Side-chain substitutions in a helical minibinder against HxlR

The target is the bacterial helix-turn-helix transcriptional activator HxlR: MAQNQPIDPLFCPTETALGLIGGKWKGMILWCICRKTMRFNELHRIIPDISQRMLTKQLRELEDHKIIVRKVYPQIPPKVEYSLSTHGEALKPILDQLEDWSRSYLEQRQAES

The starting binder has 63 residues: SEEEKKKLEEKAAQLMAALKALPKYIEEAKKNGEKSLEFERKTMFEEFSEMYAEVLERLKALN

Structure prediction before any mutation:
């Protein structure tokens, strides 16, 4: 009987993961939020090269994918905070390992120069 | 339900209080040259306005 089925290209788990957290800004944003709950102006201060509109877009995408949680406090003064979701907490050790790999890779490439 | 209506009325009151306060905090950030904080507070005003409108719509549907 037919045992070999082609892999559905829309069902590649590695591609899915890169789509959720990849791109120019999401790594830096997640690095910050993994360290503590963040407000918008705190993130922008740490990542000054991102525009305010792009930071808004990146945060919305991460929230839409349920990697982060946006908490709204209509208190006085009002505040909005960003923290890791359950999915984001599960992702944190993977990001730590990726950071370790990247640091080692960069050191090895520097030694090759 | 009557409990759902009460919770929505409380949320509407919280949102309206925040909306009334935000113009002062936006102006303070602007005067202090704190551009990111000013932007954050303006974004809160827009979002809280949308949330308030949604709460009012849900209250209308319960009546």
């Amino acid at each position: 009987m037919a045992q070999n089925q082609p892999i559905d290209p829309l069902f590649c788990p590695t591609e899915t993961a890169l789509g959720l957290i990849g791109g120019k800004w999401k790594g830096m944003i997640l690095w910050c939020i993994c360290r503590k709950t963040m407000r918008f102006n705190e993130l922008h201060r740490i990542i000054p090269d991102i525009s305010q509109r792009m930071l808004t877009k990146q945060l919305r995408e991460l929230e839409d994918h349920k990697i982060i949680v946006r908490k709204v406090y209509p208190q006085i003064p009002p505040k909005v905070e960003y923290s890791l979701s359950t999915h984001g907490e599960a992702l944190k050790p993977i990001l730590d390992q990726l950071e370790d790999w990247s640091r080692s890779y960069l050191e090895q490439r520097q030694a090759e120069s | 339900s009557e409990e759902e209506k009460k919770k929505l009325e409380e949320k509407a009151a919280q949102l309206m209080a925040a909306l009334k306060a935000l113009p002062k905090y936006i102006e303070e950030a602007k005067k202090n040259g704190e551009k990111s904080l000013e932007f954050e507070r303006k974004t809160m005003f827009e979002e809280f306005s949308e949330m308030y409108a949604e709460v009012l719509e849900r209250l209308k549907a319960l009546n």

The site on HxlR has a helical part (Phe40, Asn41, His44, Arg45, Gln52, Thr56 and Arg60), with Arg39 in an adjoining loop. Beside it, strands carrying Arg70, Val72, Tyr73, Lys79 and Val80 flank a proline-rich loop that runs from Pro74 to Pro78. The binder lays its first helix along that loop and its second across the helical part and the strands. All structures and outcomes here are computed predictions, and none comes from an experiment. Each step is compared with the baseline, the best design up to that point.

The first step changes the binder's leucine 22 to lysine and phenylalanine 39 to isoleucine. Leu22 rests on the target's Pro78, and Phe39 lies against its Phe40 and Gln52. The variant is predicted to bind worse, and the model cannot place it reliably. A charge beside a proline ring and a shorter, branched side chain at 39 could each cost nonpolar contact.

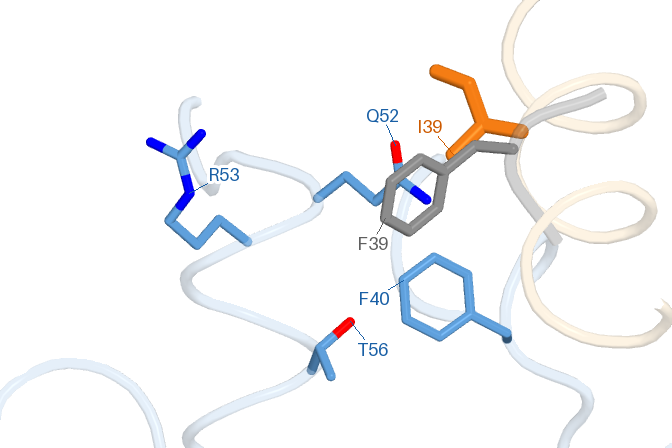
Binder phenylalanine 39 to isoleucine near target Phe40, Gln52, Arg53 and Thr56, with the old side chain gray, the new one orange and the target's residues blue. Each close-up shows one of several predicted models, with close polar atoms joined by dashes; the text counts only contacts that most of the models share.

Next, lysine 35 goes to glutamate and glutamate 47 to leucine. The backbone of Lys35 hydrogen-bonds to the target's Gln52, while Glu47 forms a salt bridge with its Arg70. Predicted binding is stronger, and both substitutions enter the baseline. Glu35 keeps the backbone bond, and Leu47 settles against Arg70 and Val72, although the binder's Arg41 now sits near the like charge of the target's Arg39. Covering a valine and an arginine's aliphatic stem may be worth more than the salt bridge, but Glu35 could also contribute.

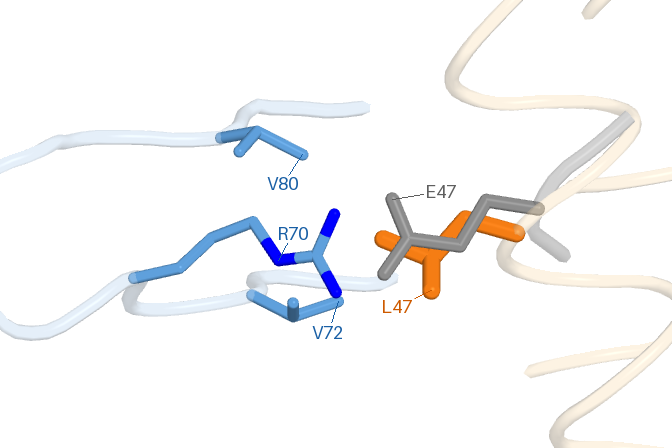
Binder glutamate 47 to leucine, with target Arg70, Val72 and Val80.

The third step takes leucine 47 to phenylalanine and methionine 51 to leucine. Both old residues touch the target's Val72, and Leu47 also meets Arg70. The pair is predicted to diminish binding and leaves the binder's position uncertain. Both replacements are hydrophobic, so shape is the likelier problem, whether the ring's bulk or leucine's shorter reach.

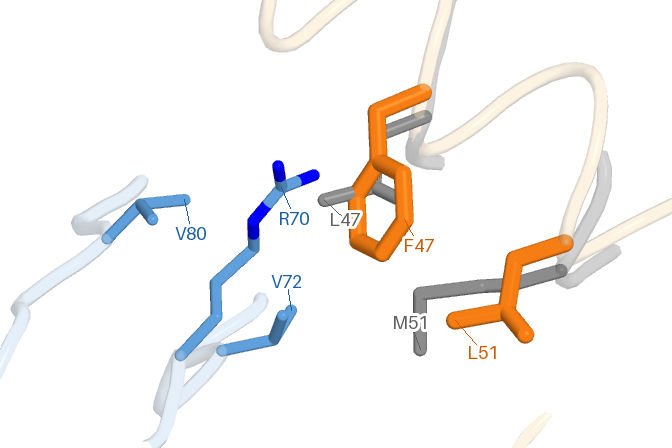
Binder leucine 47 to phenylalanine and methionine 51 to leucine, with target Arg70, Val72 and Val80.

Then come glutamate 40 to tryptophan and methionine 51 to tyrosine. Glu40 pairs with the target's Arg39 and leans on its Phe40, and Met51 covers Val72. This combination is predicted to be severely damaging, with no dependable arrangement of the complex. It removes a charged partner for Arg39 and introduces large rings that may not fit.

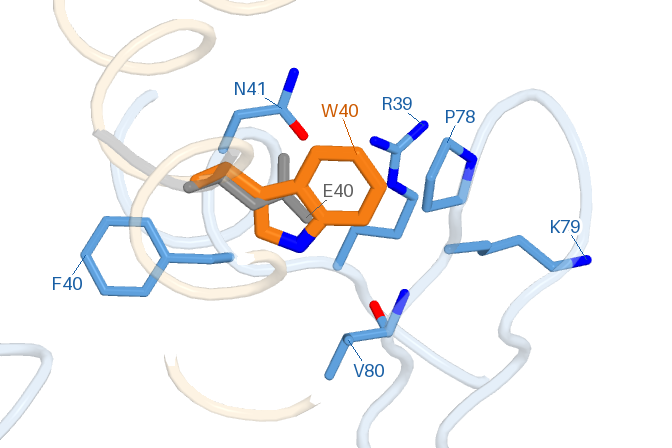
Binder glutamate 40 to tryptophan, overlaid on the earlier design's pose, with target Arg39, Phe40, Asn41, Pro78, Lys79 and Val80.

The fifth step changes lysine 11 to isoleucine and threonine 43 to aspartate, neither of which has a steady contact with the target. The result is predicted to be neutral, and the baseline stays. Ile11 makes no lasting contact either, while Asp43 forms a salt bridge with the target's Arg60 and the binder's Ala18 reaches Pro78. The new ion pair may only repay the cost of stripping water from its charges.

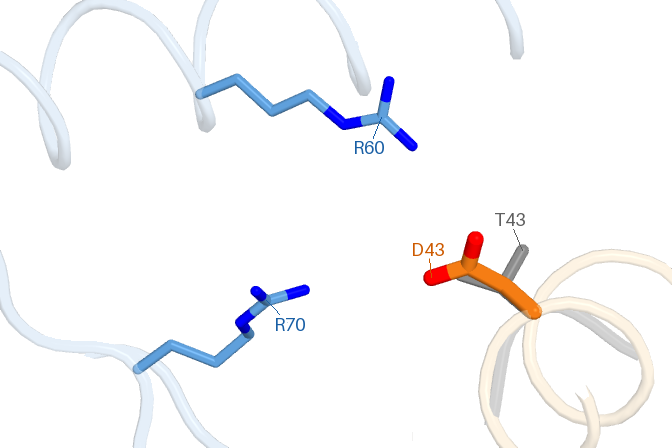
Binder threonine 43 to aspartate, with target Arg60 and Arg70.

Now phenylalanine 39 becomes methionine and glutamate 40 becomes arginine. Both old side chains touch the target's Phe40, with Phe39 also meeting Gln52 and Glu40 bridging to Arg39. Predicted binding is much weaker, and no trustworthy pose emerges. Repulsion between the new arginine and the target's Arg39 is a plausible cause, though this step cannot separate the substitutions.

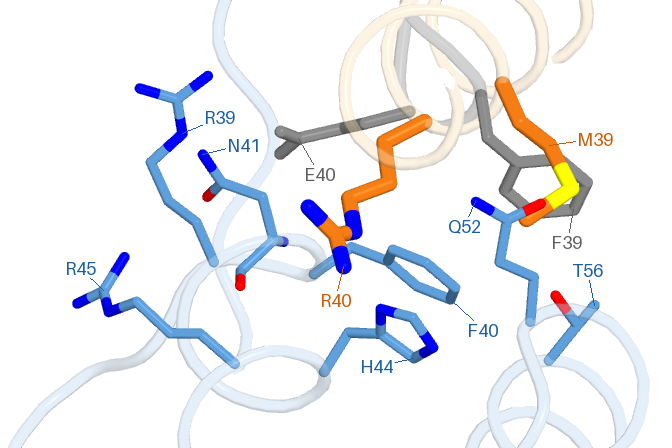
Binder glutamate 40 to arginine and phenylalanine 39 to methionine, overlaid on the earlier design's pose, with target Arg39, Phe40, Asn41, His44, Arg45, Gln52 and Thr56.

The seventh step is glutamate 40 to lysine alone, again replacing the partner of the target's Arg39. It is predicted to be strongly deleterious, and the binder has no well-defined placement. Here one substitution accounts for the loss, probably because it turns an attraction into a repulsion.

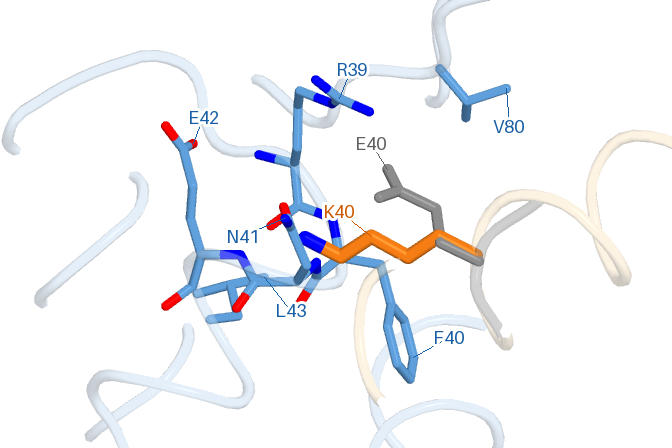
Binder glutamate 40 to lysine, overlaid on the earlier design's pose, with target Arg39, Phe40, Asn41, Glu42, Leu43 and Val80.

Glutamate 40 to aspartate follows, together with methionine 44 to valine. Glu40 reaches the target's Arg39 and Phe40, and Met44 spans its Pro78, Lys79 and Val80. This design is predicted to bind far worse, without a convincing pose. Keeping the negative charge is not enough in this pairing. Aspartate may fall short of Arg39, or valine may leave a gap by the loop, and both suit a helix less well.

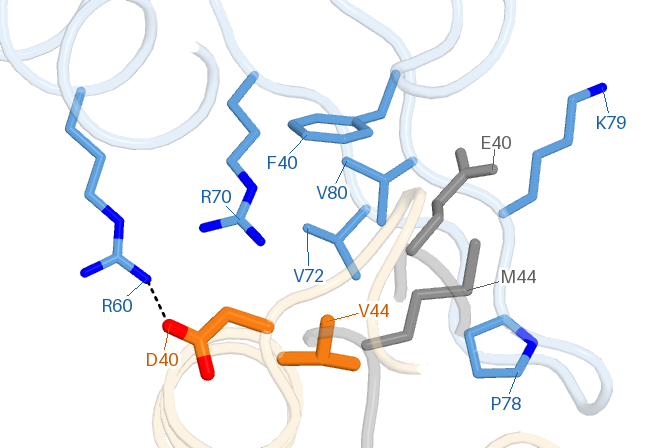
Binder methionine 44 to valine and glutamate 40 to aspartate, with target Phe40, Arg60, Arg70, Val72, Pro78, Lys79 and Val80.

The ninth step changes leucine 22 to alanine and glutamate 35 back to lysine. Leu22 covers the target's Pro78, and Glu35 bonds to Gln52 through its backbone. The pair is predicted to diminish binding sharply, and the model settles on no clear complex. Lysine made the same backbone bond in the starting design, so suspicion falls on the lost leucine, although neither substitution is isolated.

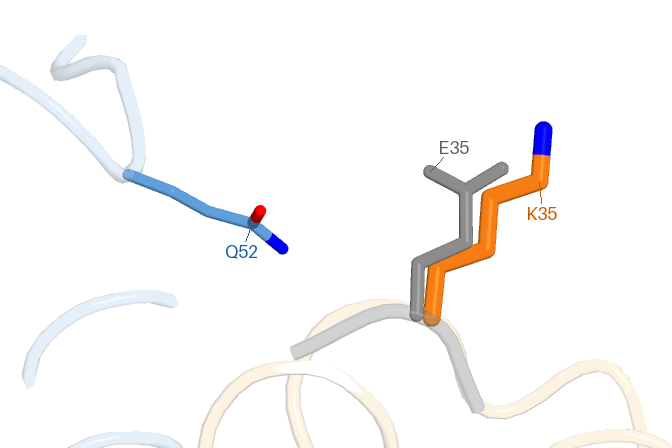
Binder glutamate 35 to lysine, with target Gln52.

On the first helix, leucine 15 and alanine 18 each change to tyrosine. Both sit against the target's Pro74. Predicted binding is weaker, and the pose becomes unreliable. Aromatic rings often stack well on proline, but the helix may run too close to the loop to accommodate this pair.

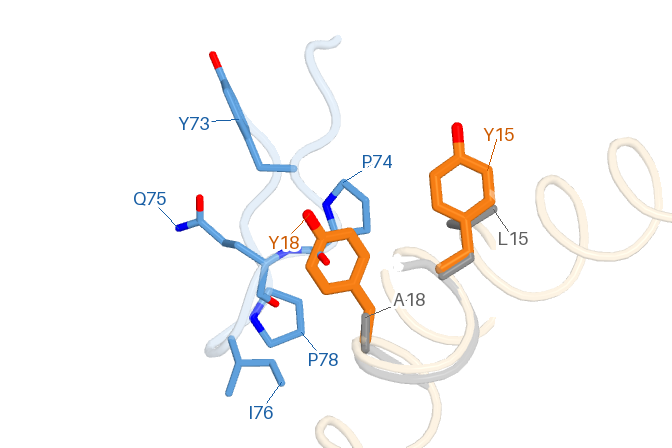
Binder alanine 18 to tyrosine and leucine 15 to tyrosine, overlaid on the earlier design's pose, with target Tyr73, Pro74, Gln75, Ile76 and Pro78.

The eleventh step changes leucine 47 to valine, where the leucine contacts the target's Arg70 and Val72. The variant is predicted to bind worse. Val47 still meets Arg70 but no longer reaches Val72, and the binder's Arg41 moves away from the target's Arg39 without making up the loss. Leucine's extra length seems to matter.

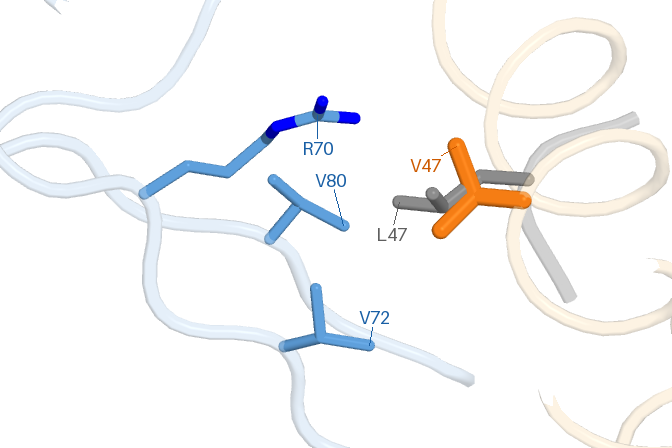
Binder leucine 47 to valine, with target Arg70, Val72 and Val80.

Phenylalanine 39 to methionine is next, this time by itself, replacing the ring that lies on the target's Phe40 and Gln52. It is predicted to be advantageous and joins the baseline. Met39 contacts His44 and Gln52, and the binder's Glu40 gains hydrogen bonds to the side chain and backbone of the target's Asn41. Ala18 reaches Pro78, while the Leu15 contact with Pro74, the Glu35 backbone bond and the close approach of Arg41 to Arg39 disappear. A long, flexible side chain may let the helix seat better. This also points to arginine 40 as the trouble in the sixth step.

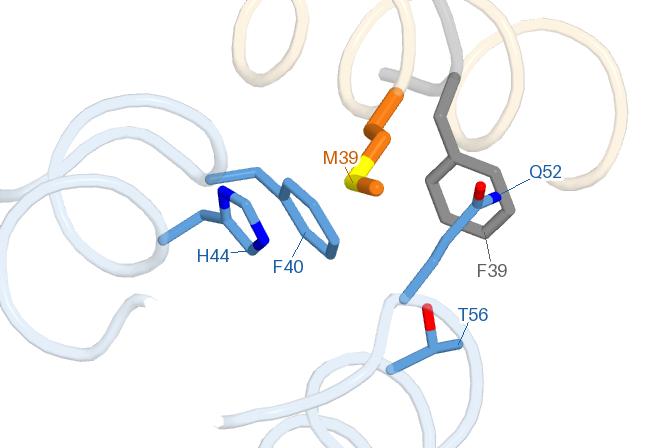
Binder phenylalanine 39 to methionine, with target Phe40, His44, Gln52 and Thr56.

The thirteenth step takes threonine 43 to glutamine. In the current baseline, Thr43 touches the target's Phe40 and hydrogen-bonds to Gln52. The substitution is predicted to be very damaging. Gln43 keeps the Phe40 contact but bonds to Thr56 instead, and the binder's Glu50 loses a salt bridge with Arg60, although Leu15 regains Pro74. The longer side chain may shift the helix, which would fit the earlier tolerance of a design carrying the short aspartate.

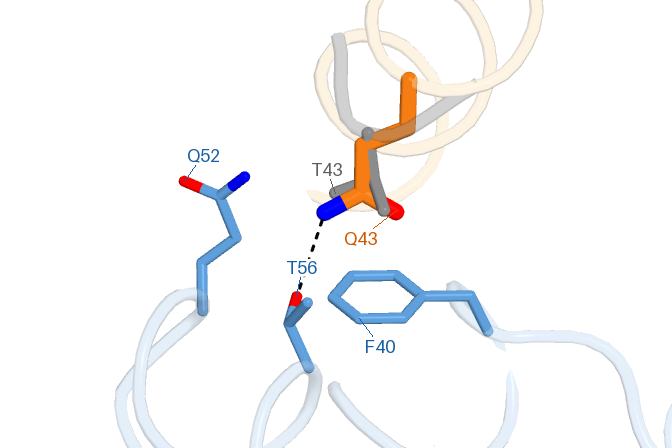
Binder threonine 43 to glutamine, with target Phe40, Gln52 and Thr56.

Then serine 36 changes to glutamate. The serine nestles against the target's Asn41 and His44 and hydrogen-bonds to the histidine. Predicted binding falls steeply, and the binder cannot be positioned with confidence. Glutamate probably needs more room than this spot offers, and it lacks the hydroxyl that served His44.

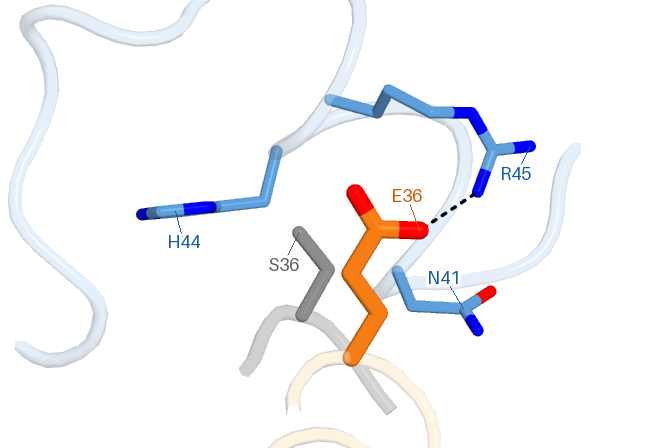
Binder serine 36 to glutamate, with target Asn41, His44 and Arg45.

The fifteenth step changes alanine 18 to valine and methionine 44 to glutamine. Both old residues touch the target's Pro78, and the methionine extends to Lys79 and Val80. Together they are predicted to boost binding greatly, and both are carried forward. Val18 contacts Pro74 as well as Pro78, while Gln44 lies against Pro78 and hydrogen-bonds to its backbone. The binder's Arg41 also bonds to that backbone, despite again approaching the target's Arg39. Thr43 trades its hydrogen bond to Gln52 for simple contact, and Phe48 loses touch with Val80. A snugger fit to the prolines and polar partners for the loop's backbone could both help, so the credit stays with the pair.

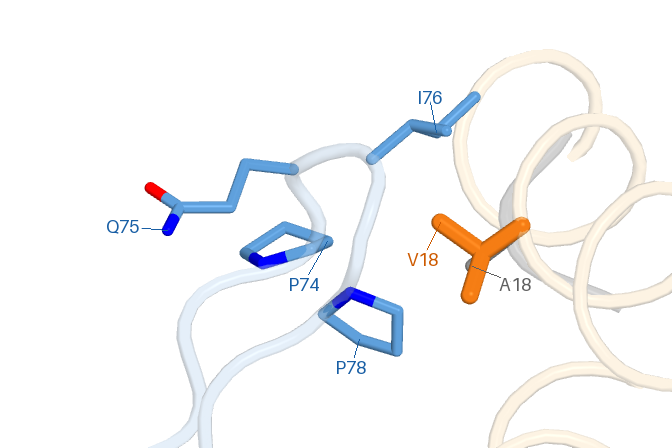
Binder alanine 18 to valine, with target Pro74, Gln75, Ile76 and Pro78.

Glutamate 40 and glutamine 44 are then each changed to leucine. Glu40 now holds the target's Arg39 by a salt bridge, the backbone of Phe40 and Asn41 by hydrogen bonds, and the Asn41 side chain too. Gln44 bonds to the Pro78 backbone. The variant is predicted to bind much worse and yields no credible pose. Leucine can make none of these side-chain bonds, so it probably leaves polar groups on the target covered but unpaired.

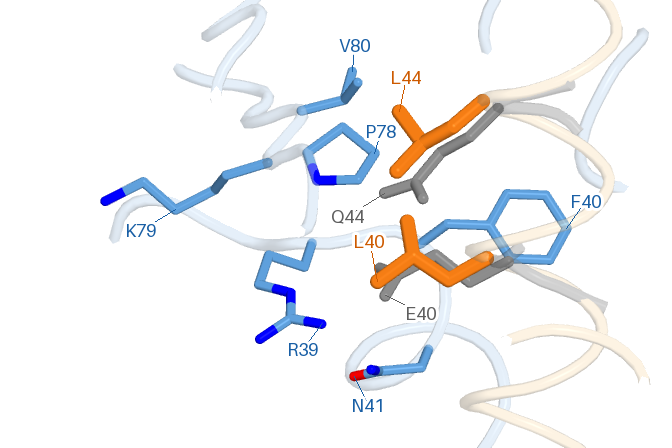
Binder glutamate 40 to leucine and glutamine 44 to leucine, overlaid on the earlier design's pose, with target Arg39, Phe40, Asn41, Pro78, Lys79 and Val80.

The seventeenth step changes valine 18 to serine and methionine 39 back to phenylalanine. Val18 lies on the target's Pro74 and Pro78, and Met39 on its Phe40, His44 and Gln52. This is predicted to be highly deleterious. Ser18 keeps both proline contacts and hydrogen-bonds to the backbone of Pro74 and Gln75, and the binder's Leu15, Tyr25 and Glu35 each gain contact. However, Phe39 misses His44, and Glu40 loses its close fit against Arg39 and its bonds to the Phe40 backbone and Asn41 side chain. That echoes the twelfth step in reverse, suggesting that the ring unsettles Glu40, though serine may share the blame.

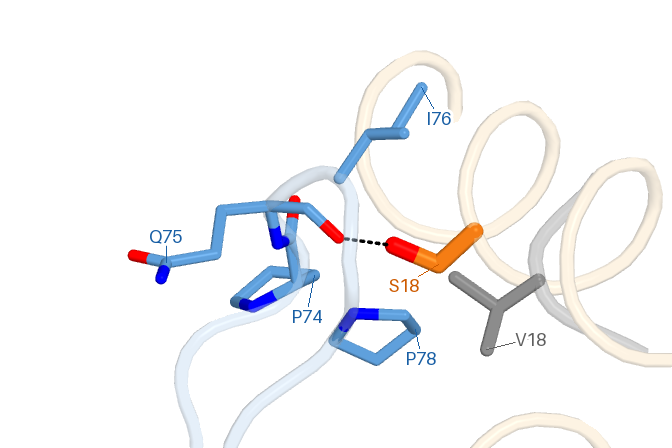
Binder valine 18 to serine, with target Pro74, Gln75, Ile76 and Pro78.

Phenylalanine 48 to proline replaces a ring that contacts the target's Val72, Pro74 and Pro78. Predicted binding is far weaker, and the modelled placement is unreliable. Proline both removes that broad nonpolar surface and tends to kink a helix, and either effect could explain the loss.

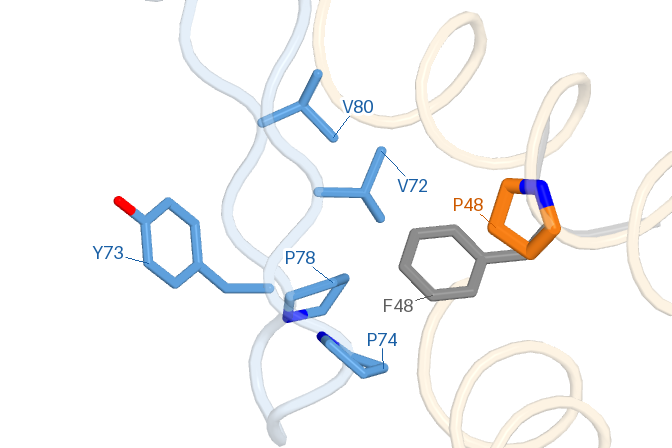
Binder phenylalanine 48 to proline, overlaid on the earlier design's pose, with target Val72, Tyr73, Pro74, Pro78 and Val80.

The best design comes from the fifteenth step and carries Val18, Glu35, Met39, Gln44 and Leu47. It is predicted to bind far better than the start, with a confidently modelled interface.

Its sequence is: SEEEKKKLEEKAAQLMAVLKALPKYIEEAKKNGEESLEMERKTQFELFSEMYAEVLERLKALN

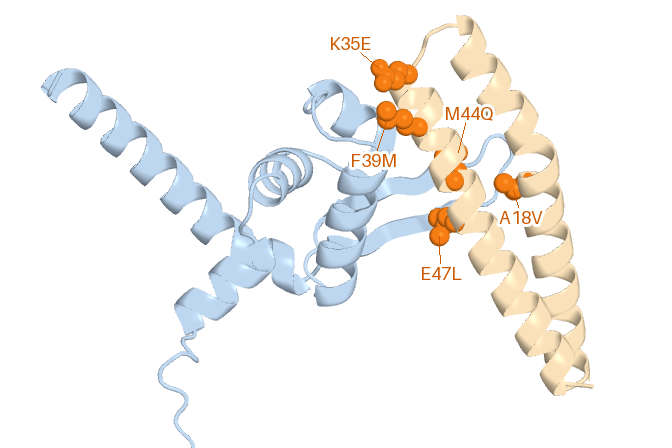
The whole final complex, with the target pale blue, the binder pale orange and the side chains that differ from the start as orange spheres.

Against the helical part of HxlR, the predictions favor glutamate at binder position 40, paired with the target's Arg39 and hydrogen-bonded around Asn41. Every variant that replaces it is predicted to bind much worse, though only lysine is tested alone. Around it they favor a small serine at 36 for His44, a flexible methionine at 39 and a short threonine at 43, with Glu50 pairing with the target's Arg60.

Along the loop and strands, they favor fitted nonpolar side chains: the binder's Val18, Leu22, Tyr25 and Phe48 around the prolines and Ile76, Leu47 against Arg70 and Val80, and Met51 on Val72. Glutamine at 44, favored together with Val18, supplies a partner for the Pro78 backbone. The predictions argue against a positive charge at 40, longer polar side chains at 36 or 43, a shorter one at 47 and proline at 48. Less certainly, since these changes come in pairs, they also disfavor giving up Leu22 or adding bulky rings at 15, 18, 47 or 51.